User: How does a binder cover a helical surface where hydrophobic side chains lie among charged ones? My target is the flagellar protein FliT from Paenibacillus, and I am starting from a 66-residue minibinder.

Target sequence: MSKVEEIMNRIENVTNQMITDLESASYIDLADFVDERDQWITELLAVHESQDLVPYESRILRILEQDKLLSARMIDFKEEAQKAIQKFQAAEKYKQVYDKEYTLDSVFFNRKK

Starting binder: MSILEELTEAVKNGDEEAIEEILKKAGGSARVINFLLKLKYLFKDFPFFRKFRKKILKEVFGIDDQ

The predicted pose of the binder on its target:
């Protein structure tokens, strides 16, 4: 089995598992999934000049389609996480929150909604 | 700047016009790289919430993280 095939299988497997477990997943489970899959995607991108990735296009598109299921759940979690962060910020008077929160959260959440 | 670098910046910024221009120039392998970058950055902000792990677990999931 080629290195690219092995990496593609890992990306597919971790995505399939998250979809299977999605109803019971916590935000930590989802964050771990994002980090794990990102590592494999980064490795795949690292070999794009020496390995032909074009034959894998349909499999990658299938994963993007599967991600639509994850997106709906992740949007719900992001909204609840933002509310929890806002409650924490109000109680702690910015002691525990980065000075960048208004920049990061408003740019990203506004764009994705 | 390489095709990967150009696409990466455009995908991170959500600049679909820039992505389309790059894909017109570069062809099929750039198209696949674009899809991989979209997978990579679709949920990029999610790990950020780990900084507030205890609060989110308690407030959202009712879990007291020991």

Reply: It has to bury nonpolar surface while leaving charged groups either a partner or access to water. Here the binder's third helix makes nearly all the contacts. Every structure and binding effect discussed here is computed, and none is a laboratory measurement. Each mutant is made from, and compared with, the best design so far, called the template.

User: What does K51W do?

Reply: Binder Lys51, in the third helix, has no lasting contact with FliT. The substitution is predicted to be tolerated. Tryptophan finds no partner either, which probably explains why its large ring adds nothing. The starting design remains the template.

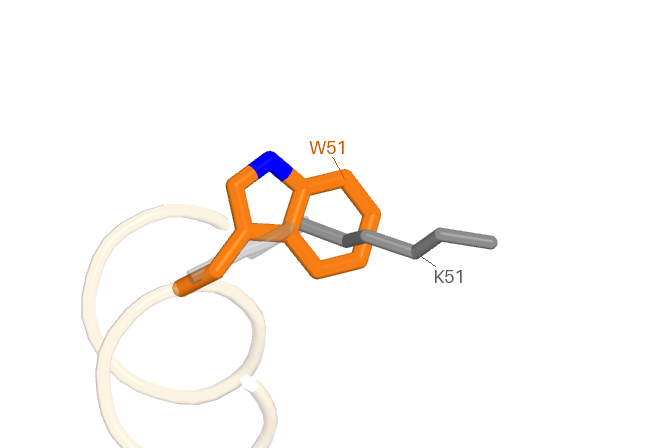
K51W, with the old side chain gray and the new one orange; target residues, blue in these close-ups, are too distant to appear here. Only one of the repeated predictions is pictured each time, with dashes for its possible hydrogen bonds; the text counts only contacts that most of the models share.

User: What about L39Y/K44V?

Reply: Binder Leu39 rests against target Ile41, Ile63 and Leu64, while binder Lys44 has no steady partner. Predicted affinity decreases sharply, and the pair is dropped. No reliable bound arrangement emerges. Tyrosine may be too bulky and polar for that aliphatic patch, but its effect cannot be separated from that of valine, which suits helices less well than lysine.

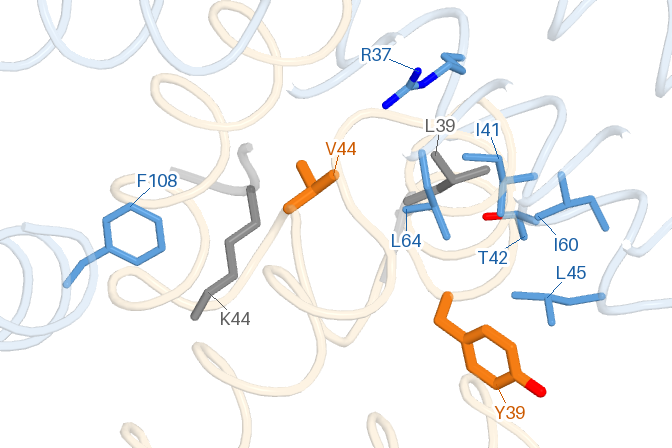
L39Y/K44V laid onto the template's pose, with target residues including Ile41, Ile60 and Leu64.

User: How does I33L fare?

Reply: Binder Ile33 lies against target His48. Predicted affinity increases, and Leu33 enters the template. Leucine touches the same histidine, and binder Leu36 loses its contact with target Ile41, so the contacts do not explain the gain. Leucine's greater preference for helices may contribute.

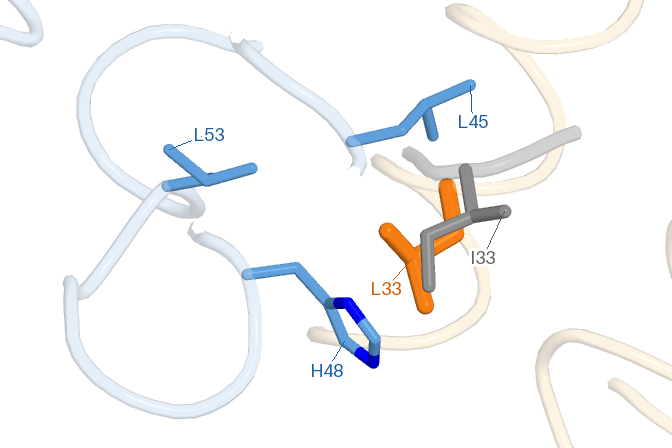
I33L beside target Leu45, His48 and Leu53.

User: What happens with F46E?

Reply: In this template, binder Phe46 touches target Met74. The substitution is predicted to be damaging, so phenylalanine stays. Glutamate forms a salt bridge with target Lys78, but the Met74 contact disappears, as does a backbone hydrogen bond between binder Phe49 and target Tyr27. The new charge pair apparently cannot repay those losses.

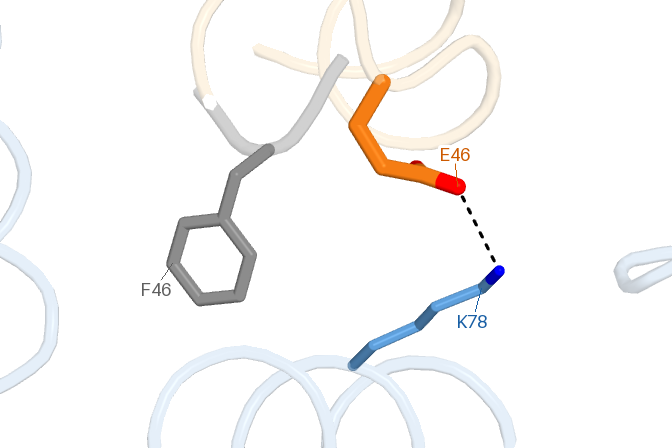
F46E with target Lys78.

User: And K40Y?

Reply: Binder Lys40 forms a salt bridge with target Asp38, lies along Ile41 and hydrogen-bonds to Thr42. Predicted affinity decreases greatly, and the template keeps lysine. The mutant cannot be placed on FliT with confidence. A likely reason is that lysine offers both a flexible hydrocarbon stem and a positive tip, a combination tyrosine cannot reproduce.

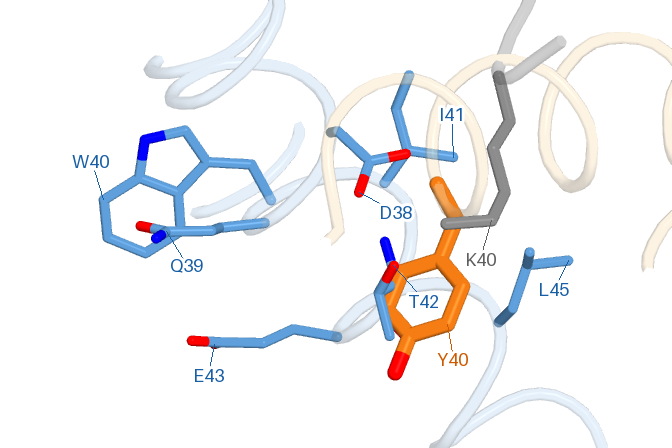
K40Y laid onto the template's pose, with target residues including Asp38, Ile41 and Thr42.

User: What is the effect of L36I?

Reply: Binder Leu36 sits among target Leu44, Leu45 and Ile60. The substitution is predicted to be advantageous, and Ile36 joins Leu33 in the template. Isoleucine keeps the same partners. Its branching may fit this hydrophobic patch more closely, though the contacts alone do not show why.

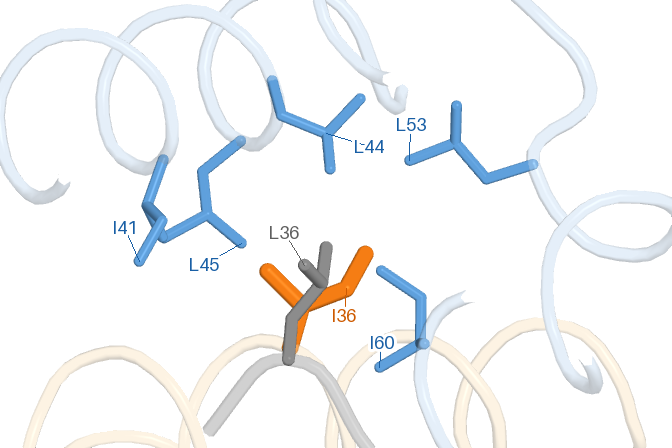
L36I among target Ile41, Leu44, Leu45, Leu53 and Ile60.

User: What does S29D do?

Reply: Binder Ser29, early in the third helix, only grazes target Val54. Predicted affinity decreases, so serine is retained. Aspartate brushes target His48 and Val54, and farther along, binder Arg50 loses its hydrogen bond to the backbone of target Ala31. Placing a charge near nonpolar surface without a firm partner may be costly, but such faint contacts leave the cause uncertain.

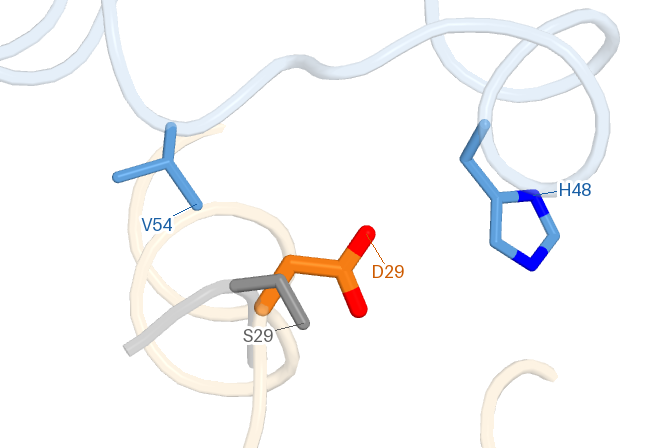
S29D near target His48 and Val54.

User: How about R50H?

Reply: Binder Arg50 makes salt bridges with target Asp32 and Asp35, and it both touches target Ala31 and hydrogen-bonds to its backbone. Predicted affinity is essentially unchanged, and Arg50 stays. Histidine gives up the polar links and settles against target Tyr27, Ile28 and Ala31. The new packing may offset the loss, or the salt bridges may be worth little in competition with water.

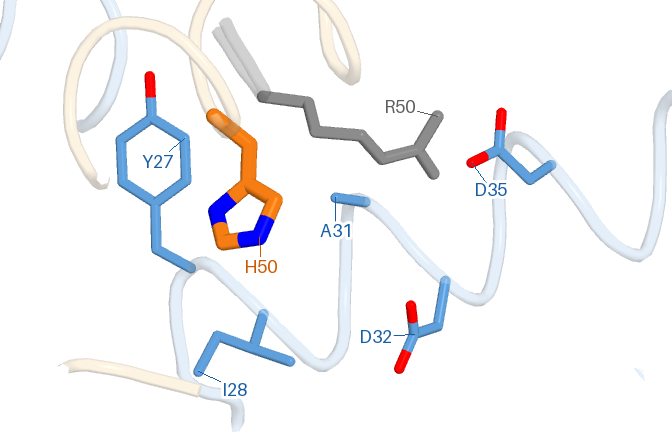
R50H with target Tyr27, Ile28, Ala31, Asp32 and Asp35.

User: What comes of I63N?

Reply: Binder Ile63 is in the loop after the third helix, with no persistent target contact in this template. Asparagine is predicted to be tolerated but is not adopted. It also stays clear of FliT, and a new contact between binder Lys55 and target Phe88 brings no evident benefit.

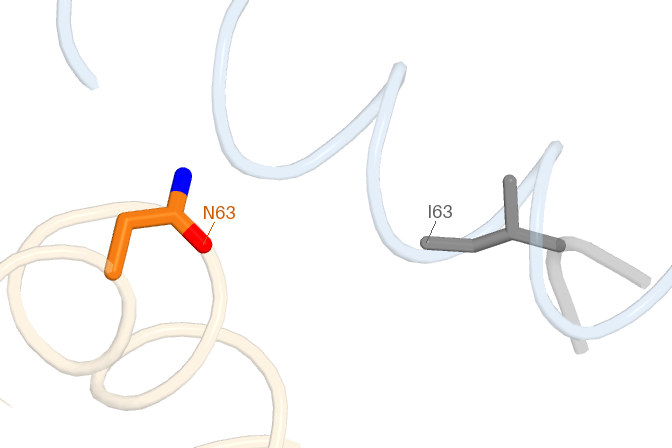
I63N, with no target residue near enough to draw.

User: And K40Q/F46Y?

Reply: Binder Lys40 engages target Asp38, Ile41 and Thr42, while binder Phe46 now lies among target Tyr27, Leu30, Ala31, Val34 and Met74. The pair is predicted to be severely damaging and is discarded. There is no dependable pose to inspect. Glutamine removes the charge that pairs with Asp38, and tyrosine brings a hydroxyl to a largely nonpolar patch. The result agrees with K40Y in suggesting that the charge matters, but either substitution could be responsible.

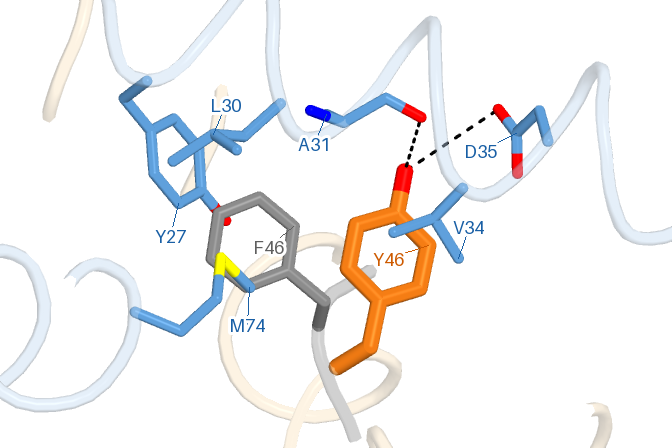
F46Y with target Tyr27, Leu30, Ala31, Val34, Asp35 and Met74.

User: What happens with L39Y/K58N?

Reply: Binder Leu39 contacts target Arg37, Ile41, Ile63 and Leu64, whereas binder Lys58 has no regular partner. Predicted affinity decreases steeply, and the template stands. The modelling yields no trustworthy complex. Both mutants carrying Tyr39 fare alike despite different companions, which points to crowding by the ring, although neither tests it alone.

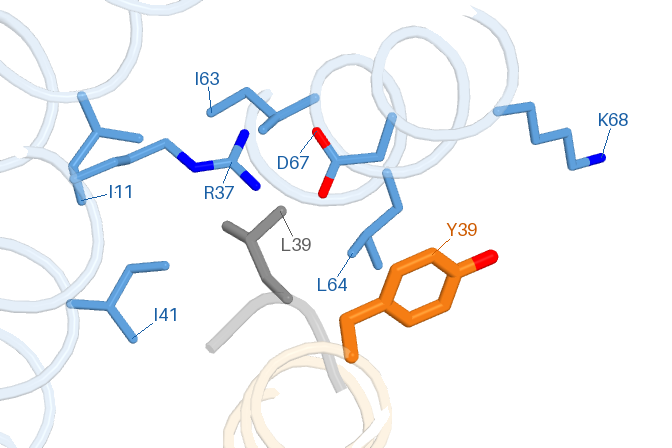
L39Y with target residues including Arg37, Ile41, Ile63 and Leu64.

User: How does F48D fare?

Reply: Binder Phe48 touches Phe108, near the end of the target chain. Predicted affinity holds about level, so the template is unchanged. Aspartate sits near the like charge of target Asp35. Binder Phe49 also loses touch with target Lys78, and binder Arg50 loses its hydrogen bond to target Ala31. These interactions seem to count for little here.

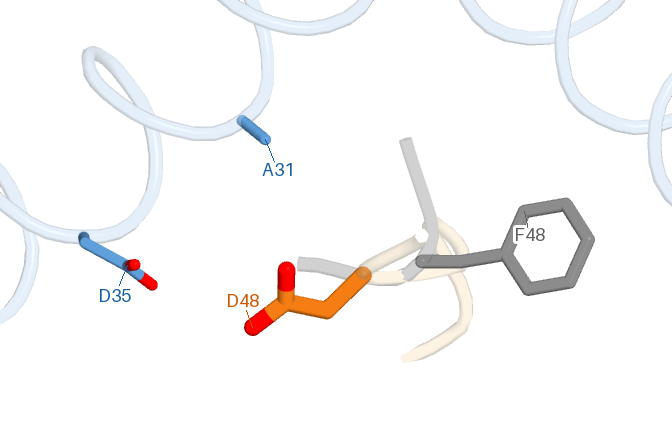
F48D near target Ala31 and Asp35.

User: What about D65N?

Reply: Asp65, in the binder's terminal loop, makes no stable contact with FliT. The substitution is predicted to be tolerated and is not carried forward. Asparagine is equally unengaged, suggesting that the negative charge is dispensable.

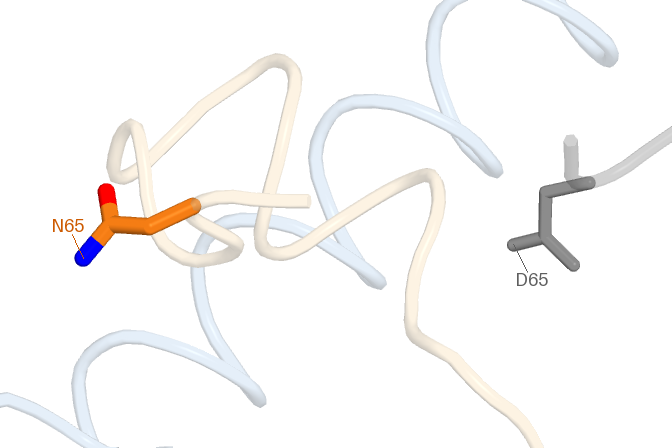
D65N, with no target residue within drawing range.

User: And D65T?

Reply: This replaces the same unpartnered binder aspartate. Predicted affinity again hardly moves, and Asp65 remains. Threonine gains no steady contact. The hydrogen bond from binder Arg50 to target Ala31 disappears here too, so its loss alone is unlikely to explain the S29D result.

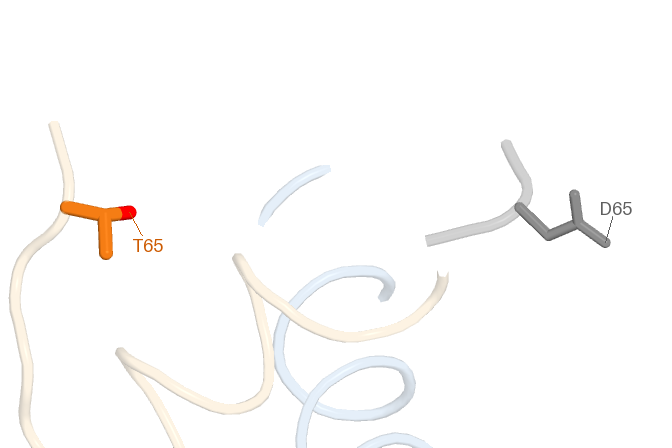
D65T, with no target residue close enough to show.

User: What does F48A do?

Reply: It removes the binder ring that meets target Phe108. The change is predicted to be tolerated, and the template keeps Phe48. Alanine has no lasting target contact. Together with F48D, this suggests that the pairing of the two rings contributes little.

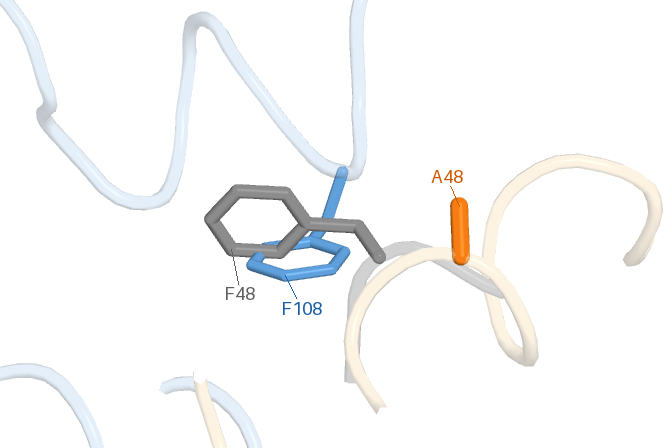
F48A with target Phe108.

User: What is the effect of L42S/F52E?

Reply: Binder Leu42 lies against target Asp67, and binder Phe52 against target Ile85. Predicted affinity increases, and both substitutions enter the template. Ser42 hydrogen-bonds to Asp67, while Glu52 only skims target Tyr27. The binder also shifts: its Leu39 gains a backbone hydrogen bond with target Arg37, its Phe46 trades target Leu30 and Ala31 for Ser71 and Ile75, and its Phe43 leaves target Ser71. A hydroxyl plausibly suits a carboxylate better than leucine does, but the gain cannot be assigned to either substitution alone.

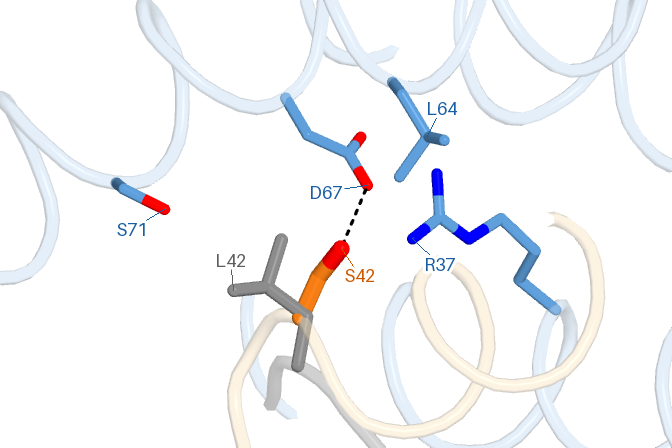
L42S with target Arg37, Leu64, Asp67 and Ser71.

User: How about F35W?

Reply: Binder Phe35 covers target Glu57, Leu61 and Leu64. Predicted affinity stays about the same, so phenylalanine is kept. Tryptophan retains those partners and adds a hydrogen bond to Glu57. Elsewhere, target Ser71 passes from binder Phe46 to Phe43, and binder Pro47 and Phe48 lose contact with target Lys78 and Tyr27, respectively. The gains and losses may cancel.

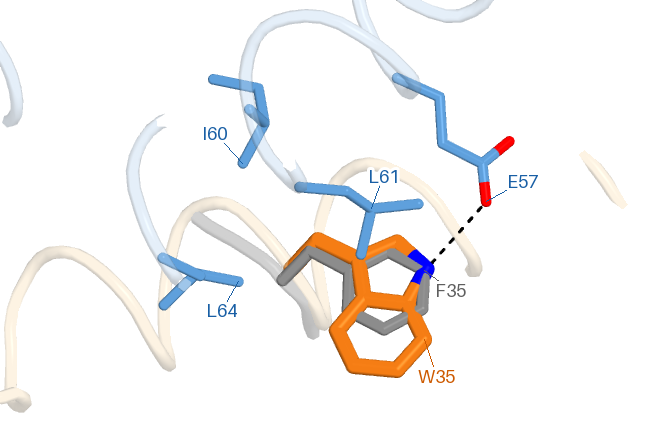
F35W against target Glu57, Ile60, Leu61 and Leu64.

User: What happens with P47E?

Reply: Binder Pro47, within the third helix, touches target Lys78 and has a backbone hydrogen bond with target Tyr27. The substitution is predicted to be advantageous and joins the template. Glu47 rests on target Val34, despite the like charge of nearby target Asp35. Binder Phe46 leaves target Ser71 and Ile75 for Tyr27, Leu30 and Val34. Replacing proline restores a backbone amide hydrogen, which may steady the helix and reseat Phe46, so the benefit need not come from glutamate's charge.

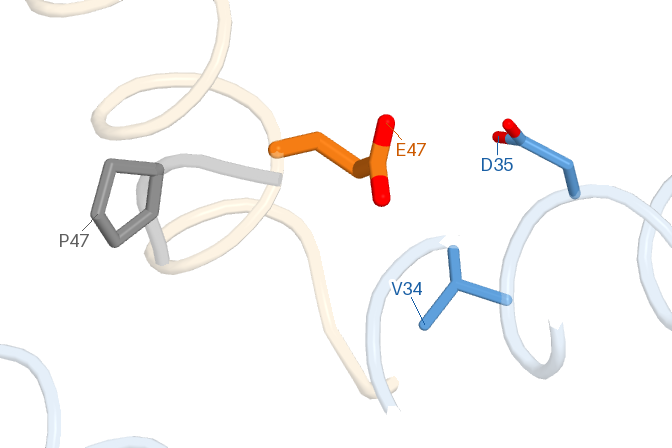
P47E near target Val34 and Asp35.

User: Which design is best overall, and what does FliT want from a binder?

Reply: The best carries I33L/L36I/L42S/P47E/F52E. Its predicted affinity is far above that of the starting design, and its interface is modelled with confidence.

Final binder: MSILEELTEAVKNGDEEAIEEILKKAGGSARVLNFILKLKYSFKDFEFFRKERKKILKEVFGIDDQ

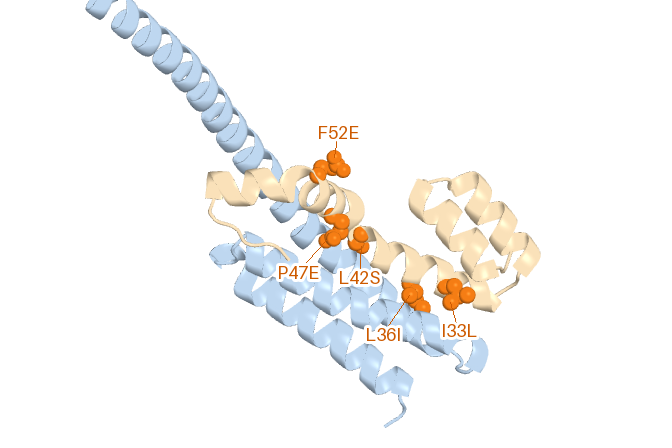
The whole final complex, with the target pale blue, the binder pale orange and the side chains that differ from the start as orange spheres.

The predictions favor a helix with closely fitted hydrophobic side chains: binder Leu33 against target His48, binder Ile36 among target Leu44, Leu45 and Ile60, and binder Leu39 against target Ile41, Ile63 and Leu64. Aromatic rings extend this face. Either phenylalanine or tryptophan serves at binder position 35, and binder Phe43 and Phe46 cover target Val34 and Met74, although no mutant tests Phe43.

Where FliT presents acidic groups along this face, the favored design supplies polar partners, with binder Lys40 at target Asp38 and binder Ser42 at target Asp67. The serine is supported only in company with Glu52. The predictions also prefer glutamate to proline at binder position 47, while positions 48, 50, 51, 63 and 65 accept the substitutions tried.

They disfavor aspartate at binder position 29, glutamate at 46, replacing Lys40 with tyrosine and, judging from paired substitutions, probably tyrosine at 39. On this surface, a new salt bridge or hydrogen bond does not by itself raise predicted affinity, so the surrounding hydrophobic packing is worth preserving.